The target is a DUF4140 domain-containing protein from Actinomycetes.

Target sequence: MNARRHRPALGIVELAVDPSDVDRETYPVRMRLTRPLTPYEVDGLAVSEPGLRSEGDAIVLPHARLDDVAREVDQWTARLERVQARAHELEGETWMADERRLAEQGRHGSHLRSQQVDDRGLH

Starting nanobody, numbered sequentially like the target: QVQLQESGGGLVQPGGSLRLSCAASGFTSSSFGSSWVRQAPGEGREWVSFINDDGSTTYYADSVKGRFTIARDNVKNTLYLLMDSLKSDDTAVYYCAKYVRVSSTKIRIYWGQGTQVTVSS

Structure prediction before any mutation:
Amino acid sequence: MNARRHRPALGIVELAVDPSDVDRETYPVRMRLTRPLTPYEVDGLAVSEPGLRSEGDAIVLPHARLDDVAREVDQWTARLERVQARAHELEGETWMADERRLAEQGRHGSHLRSQQVDDRGLH
Amino acid sequence: QVQLQESGGGLVQPGGSLRLSCAASGFTSSSFGSSWVRQAPGEGREWVSFINDDGSTTYYADSVKGRFTIARDNVKNTLYLLMDSLKSDDTAVYYCAKYVRVSSTKIRIYWGQGTQVTVSS
Repeated sequence: MNARRHRPALGIVELAVDPSDVDRETYPVRMRLTRPLTPYEVDGLAVSEPGLRSEGDAIVLPHARLDDVAREVDQWTARLERVQARAHELEGETWMADERRLAEQGRHGSHLRSQQVDDRGLH
Repeated sequence: QVQLQESGGGLVQPGGSLRLSCAASGFTSSSFGSSWVRQAPGEGREWVSFINDDGSTTYYADSVKGRFTIARDNVKNTLYLLMDSLKSDDTAVYYCAKYVRVSSTKIRIYWGQGTQVTVSS
């Protein structure tokens, strides 16, 4: 057991297209994930891939073709892995910044002081 | 039942070499392609390499280019990853994946259980 909270790795398990869309030139391609994205991961993905949407346990490429996405699925997997790694790093930085602020209480305002991390607020 | 089983991992010194294998069984559908993906401790999965169904096209992540080679043996139904010039940064669990077209609208990705590679002096 990890003493620290540890999330399963992001991956792509299935690519799917709505059968009613298949006769269009391009269509949404749904990439089903190993798990839903965390809020930090949603934010990171939106920065790197602004045209994507999260839908439950999937992300959607709105104007694509199934076989094109399949040829790029490893690149998408690598992007998701980088998003996960960056999100994990930012979550740790936020925790450490909050810890320093609490320890330094009142003496010195931090540029990032406006955010208060609360365990109930979660990801 | 569809199954992928990795093997060949182990402990190796920096600069060493390993060959990973991924034996596939239970697949009756045409494959779209296969890949190797790795996961270092505390990190997300990182794509390593891809090979298409007939072996004519291969791709590599920049971090492994020139050091790793993906290959397949269609007689043995086995995917390989030949790893040379290993570095400590290559320490990870290595997974194989197989991409199978299950219909005109769906491609399914199958994963193995992983094999541990540890590069340590």

Every structure and binding outcome here is a computational prediction, not a measurement.

Suppose the binder carries R101V and K106N, replacing Arg101, which forms a salt bridge with target Asp67, and Lys106, which bridges to target Glu14 and rests against Ala16. Would it bind more poorly?

Yes, it is predicted to, so the starting sequence remains the working design. No reliable binding pose emerges. Losing two positive charges opposite acidic residues is a plausible cause.

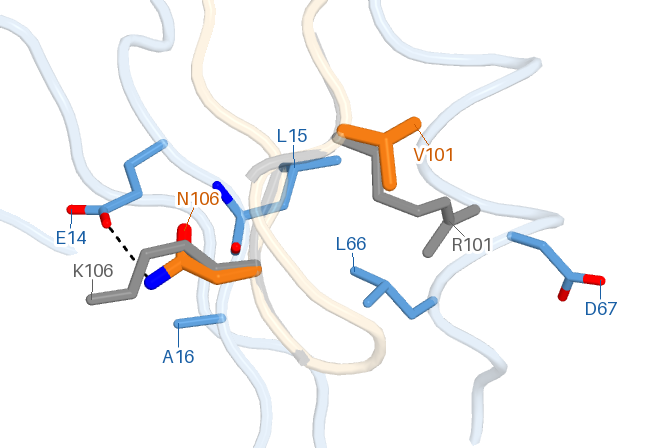
Binder mutations R101V and K106N are shown with old side chains gray, new ones orange, and target residues, including Glu14 and Asp67, blue. The close-ups each come from a single predicted structure, whose polar contacts are dashed; the text counts only contacts that most of the models share.

Binder Phe32 lies against Ala70 and Arg71 on a target helix. Would F32Y strengthen the grip, together with K106Q at the lysine facing target Glu14?

No, the predicted grip is far weaker, and the binder's placement becomes uncertain. Glutamine cannot keep the salt bridge, and tyrosine adds a hydroxyl to accommodate; either might be responsible.

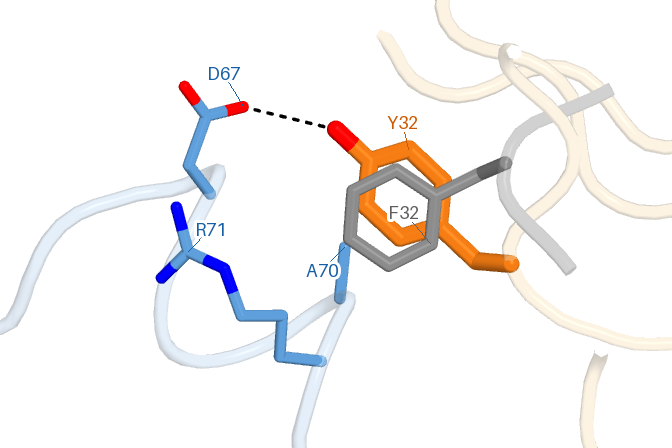
Binder mutation F32Y is shown with target Asp67, Ala70 and Arg71.

Binder Thr105 touches target Val17, Pro19 and Val22, while binder Arg108 pairs with target Glu14. Would you rate T105Y with R108Y as positive, negative or null for affinity?

Negative, the prediction says, with no dependable structure to inspect. One tyrosine may crowd the threonine's site, while the other removes a favorable charge.

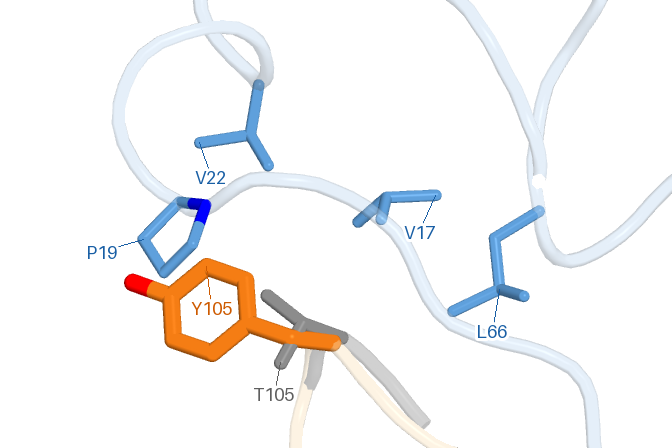
Binder mutation T105Y appears with target Val17, Pro19 and Val22.

Suppose R101K changes the binder's partner for target Asp67, and T105H its contact with target Val17, Pro19 and Val22. Would binding suffer?

Yes, modelled binding is poorer. Lys101 hardly reaches Asp67. His105 keeps the backbone hydrogen bond to Val17 and still touches Pro19, but loses Val22. Charge alone may not suffice at 101, where arginine offers more reach, though neither mutation is isolated.

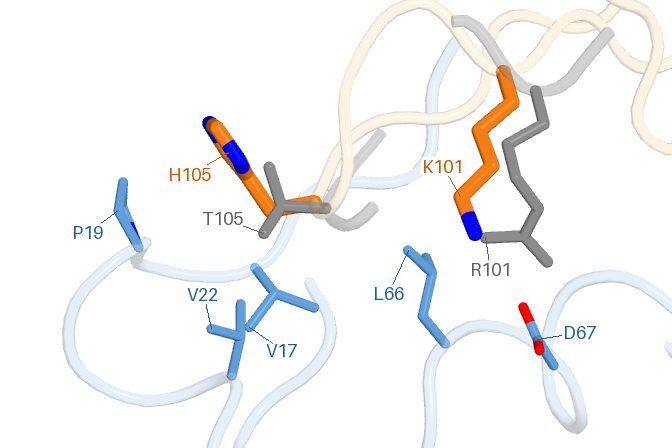
Binder mutations R101K and T105H appear with target Val17, Pro19, Val22 and Asp67.

Binder Phe50 only grazes target Asp74. Would F50L tighten binding, combined with R101G at the arginine that bridges to target Asp67?

No, binding is predicted to weaken sharply, and no convincing complex forms. Glycine removes the bridge and may loosen the binder's CDR3 loop, although Leu50 could also contribute.

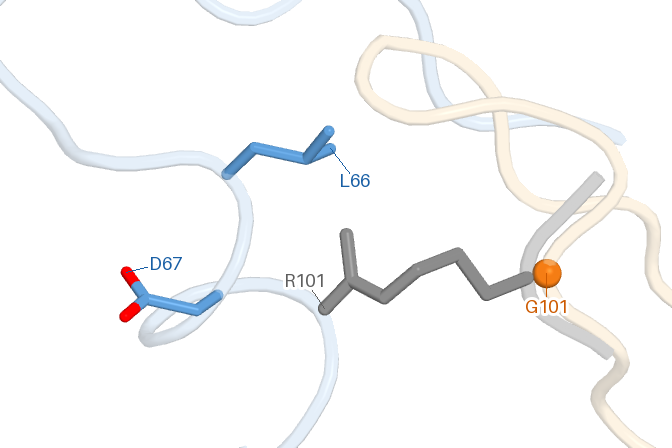
Binder mutation R101G is shown with target Leu66 and Asp67.

Binder Ile107 nestles against target Leu15 and Leu66, and binder Thr105 against target Val17, Pro19 and Val22. Is T105M with I107V positive, negative or null for affinity?

Most likely negative, by the computation, which leaves the pose unsettled. Valine may underfill a hydrophobic site, or methionine may be too long for its own.

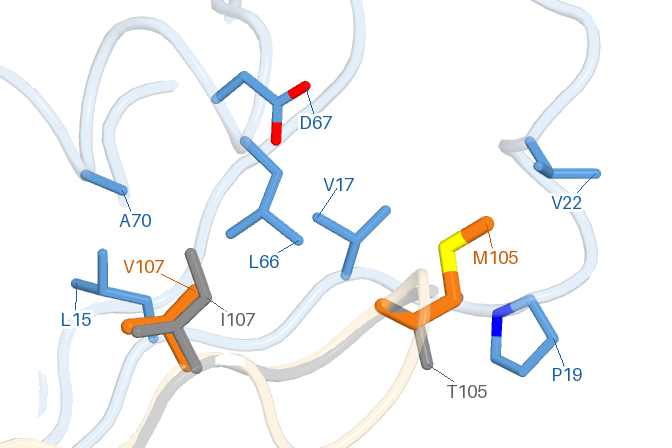
Binder mutations T105M and I107V appear with target Leu15, Val17, Pro19 and Leu66.

Suppose I107H alone replaces that isoleucine, which also shares a backbone hydrogen bond with target Leu15. Would this be a poorer binder?

Yes, a far poorer one in the prediction, without a trustworthy pose. This single mutation shows that the side chain matters. A polar ring probably suits the target's two leucines badly.

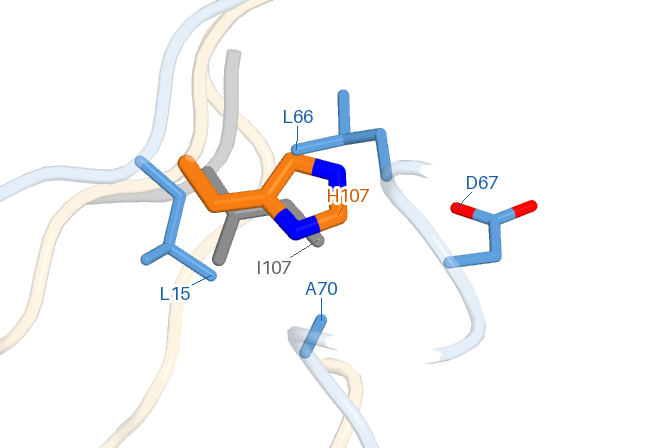
Binder mutation I107H is shown with target Leu15, Leu66 and Ala70.

Would F32R and K106R strengthen the binder's hold, putting arginines in place of the ring against target Ala70 and Arg71 and the lysine against target Glu14 and Ala16?

No, the computed hold weakens. Arg106 keeps the Glu14 bridge and the Ala16 contact. Arg32 gains a salt bridge to target Asp67 but sits near the positive Arg71. Repulsion and lost aromatic packing may outweigh the new bridge.

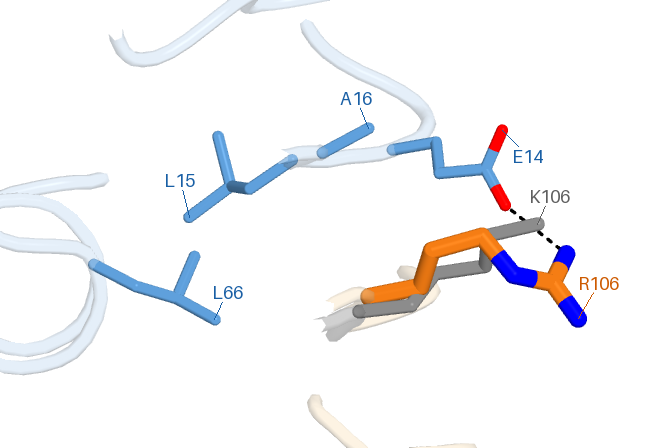
Binder mutation K106R appears with target Glu14, Leu15 and Ala16.

Binder Ser35 hydrogen-bonds to target Asp74, which binder Phe50 just brushes. How would you rate S35G with F50Y for affinity: positive, negative or null?

Negative is the prediction, and this candidate has no well-defined placement. The missing serine hydroxyl may matter, as may the one added to the ring.

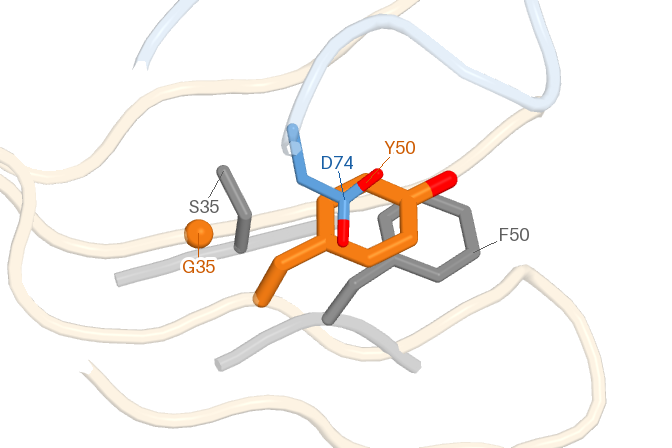
Binder mutations S35G and F50Y are shown with target Asp74.

Suppose K106A and R108Y replace both binder residues that form salt bridges with target Glu14. Would binding be poorer?

Yes, it is expected to be much poorer, and the complex cannot be modelled reliably. Leaving Glu14 without either positive partner is a likely reason.

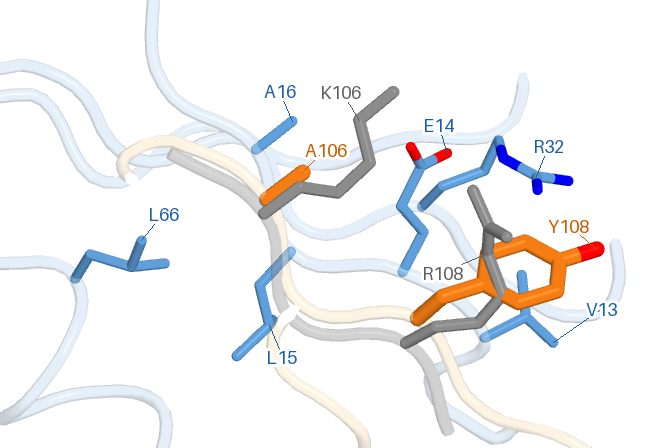
Binder mutations K106A and R108Y appear with target Glu14, Ala16 and Arg32.

Would R108Y by itself improve the grip, exchanging one partner of target Glu14 for a ring while binder Lys106 stays?

No, the predicted grip is again far weaker, with no credible pose. Lys106 apparently cannot cover for Arg108. The earlier pairing with T105Y does less harm, which the contacts do not explain.

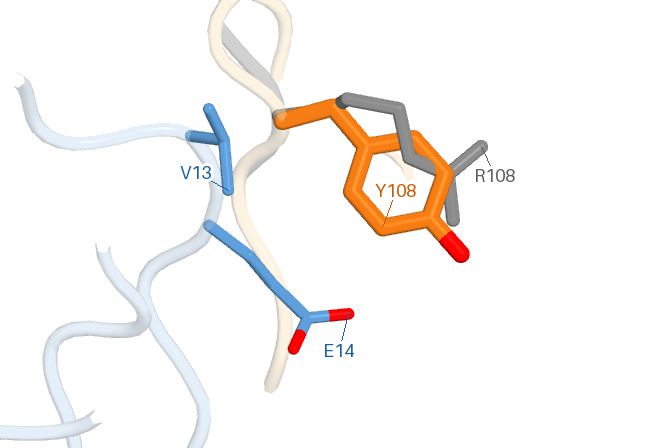
Binder mutation R108Y is shown with target Val13 and Glu14.

Binder Tyr99 touches target Val73 and hydrogen-bonds to target Asp74. Is Y99W positive, negative or null for affinity?

Positive, according to the prediction, and this candidate becomes the working design. Trp99 gives up the hydrogen bond but keeps Val73 and reaches target Ile12, Val13 and Glu14. The larger ring probably fills the space between the target's strand and helix better.

The pose also shifts. Binder Trp47 moves its packing from target Asp74 to Gly11 and Thr34, and binder Tyr59 meets target Glu81. Hydrogen bonds from binder Ser35 to Asp74 and binder Arg45 to Glu81 disappear.

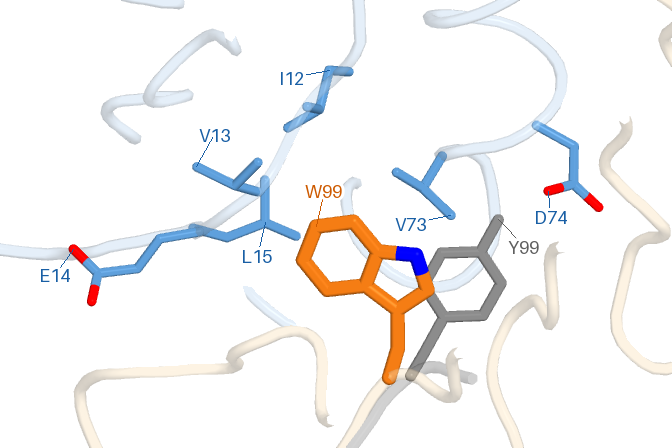
Binder mutation Y99W appears with target Ile12, Val13, Glu14, Val73 and Asp74.

Suppose S30G and G33E are added, at two binder CDR1 positions with no consistent target contact. Would the design bind more poorly?

No, it is predicted to bind better, and both mutations join the working design. Gly30 still makes no lasting contact, while Glu33 lies against target Asp74 despite their shared negative charge. The recently gained contacts of binder Trp47 and Tyr59 vanish. Added packing may help, but the contacts do not clearly explain the gain.

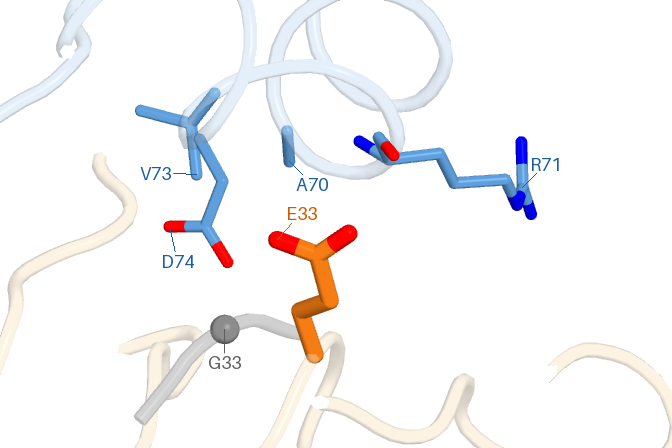
Binder mutation G33E is shown with target Ala70, Val73 and Asp74.

Would E33H and R101A strengthen binding, replacing the binder's glutamate beside target Asp74 and its arginine paired with target Asp67?

No, modelled binding weakens greatly. His33 touches target Ala70, and Ala101 holds nothing steadily. Binder Phe32 loses contact with Asp67, though binder Lys106 gains packing against target Glu14. The lost salt bridge is a reasonable suspect, but His33 may share the blame.

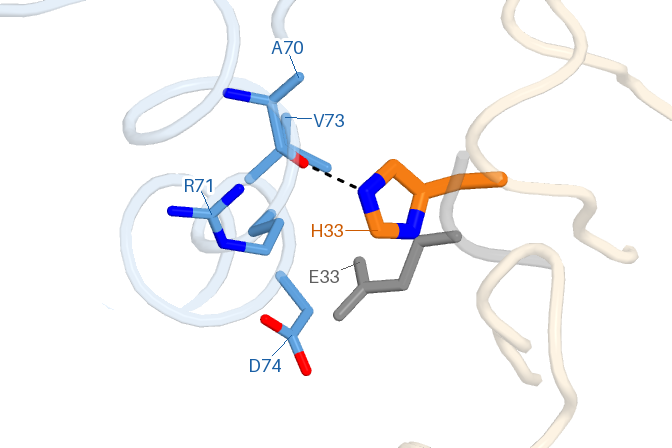
Binder mutation E33H appears with target Ala70, Arg71 and Asp74.

Binder Thr105 now touches target Val17 and Pro19, and binder Ile109 touches target Val13. Would you call T105V with I109L positive, negative or null for affinity?

Positive, as computed, and the working design takes both. The contacts are unchanged, including backbone hydrogen bonds to Val17 and Val13, so they offer no explanation. Valine may suit the nonpolar patch by keeping threonine's shape without its hydroxyl, or leucine may fit more comfortably.

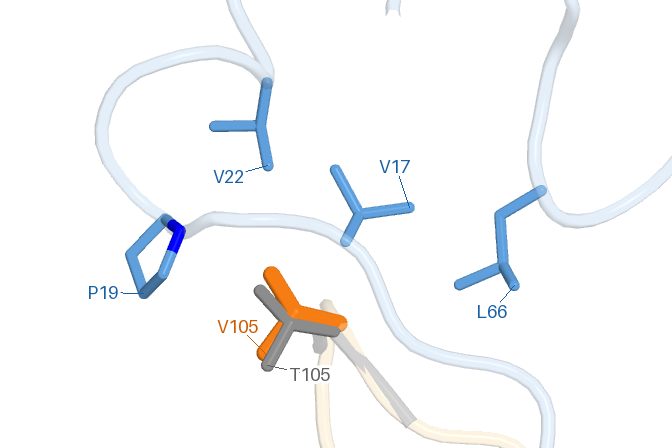
Binder mutation T105V is shown with target Val17, Pro19 and Val22.

Suppose W99L replaces the binder's ring spanning target Ile12, Val13, Glu14 and Val73, and L109D its leucine against Val13. Would binding deteriorate?

Yes, severely in the prediction, which finds no secure pose. Leu99 probably leaves a gap, while Asp109 would bring a negative charge to a hydrophobic contact near Glu14.

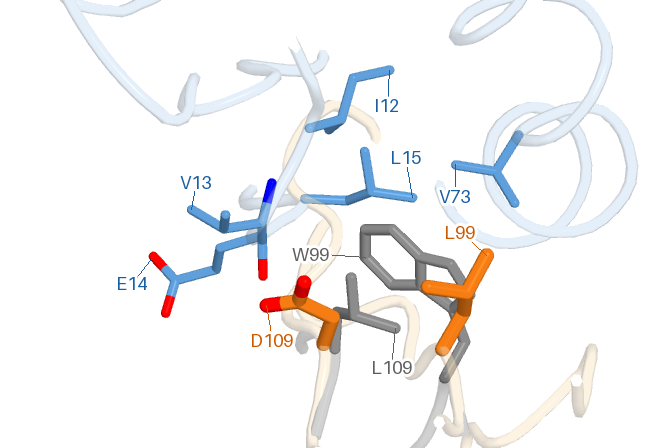
Binder mutations W99L and L109D are laid onto the working design's pose, with target Ile12, Val13, Glu14 and Val73.

The best design overall carries S30G, G33E, Y99W, T105V and I109L. It is predicted to bind far better than the start, with a confidently modelled interface.

Final sequence: QVQLQESGGGLVQPGGSLRLSCAASGFTSGSFESSWVRQAPGEGREWVSFINDDGSTTYYADSVKGRFTIARDNVKNTLYLLMDSLKSDDTAVYYCAKWVRVSSVKIRLYWGQGTQVTVSS

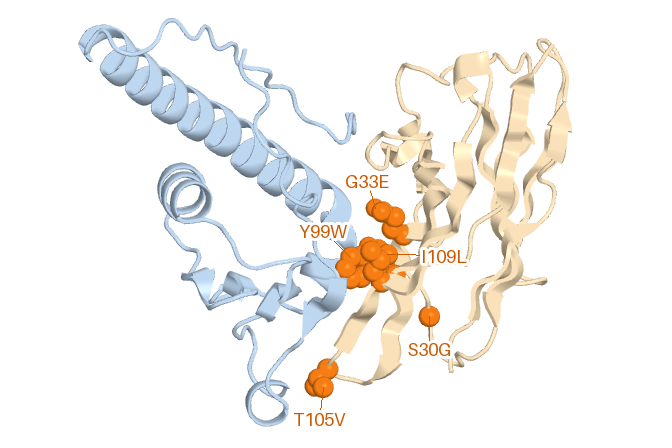
The final complex shows the target in pale blue and the binder in pale orange, with side chains changed from the start as orange spheres.

The predictions favor a binder whose CDR3 runs along the target's strand, with backbone hydrogen bonds from positions 105, 107 and 109 to target Val17, Leu15 and Val13. Nonpolar side chains suit these positions: a compact valine, an isoleucine and a leucine, respectively. Tryptophan at 99 links that strand to the target helix and is the only gain traced to a single mutation.

They also favor binder Arg108 opposite target Glu14 and binder Arg101 opposite target Asp67, along with the binder's Lys106 against target Ala16 and its Phe32 and Glu33 against the helix. Of these, only Arg108 is tested alone. The changes to avoid, as modelled, are removing those arginines, putting a polar ring at 107, and probably adding bulk at 105, shrinking 99 or placing an acid at 109.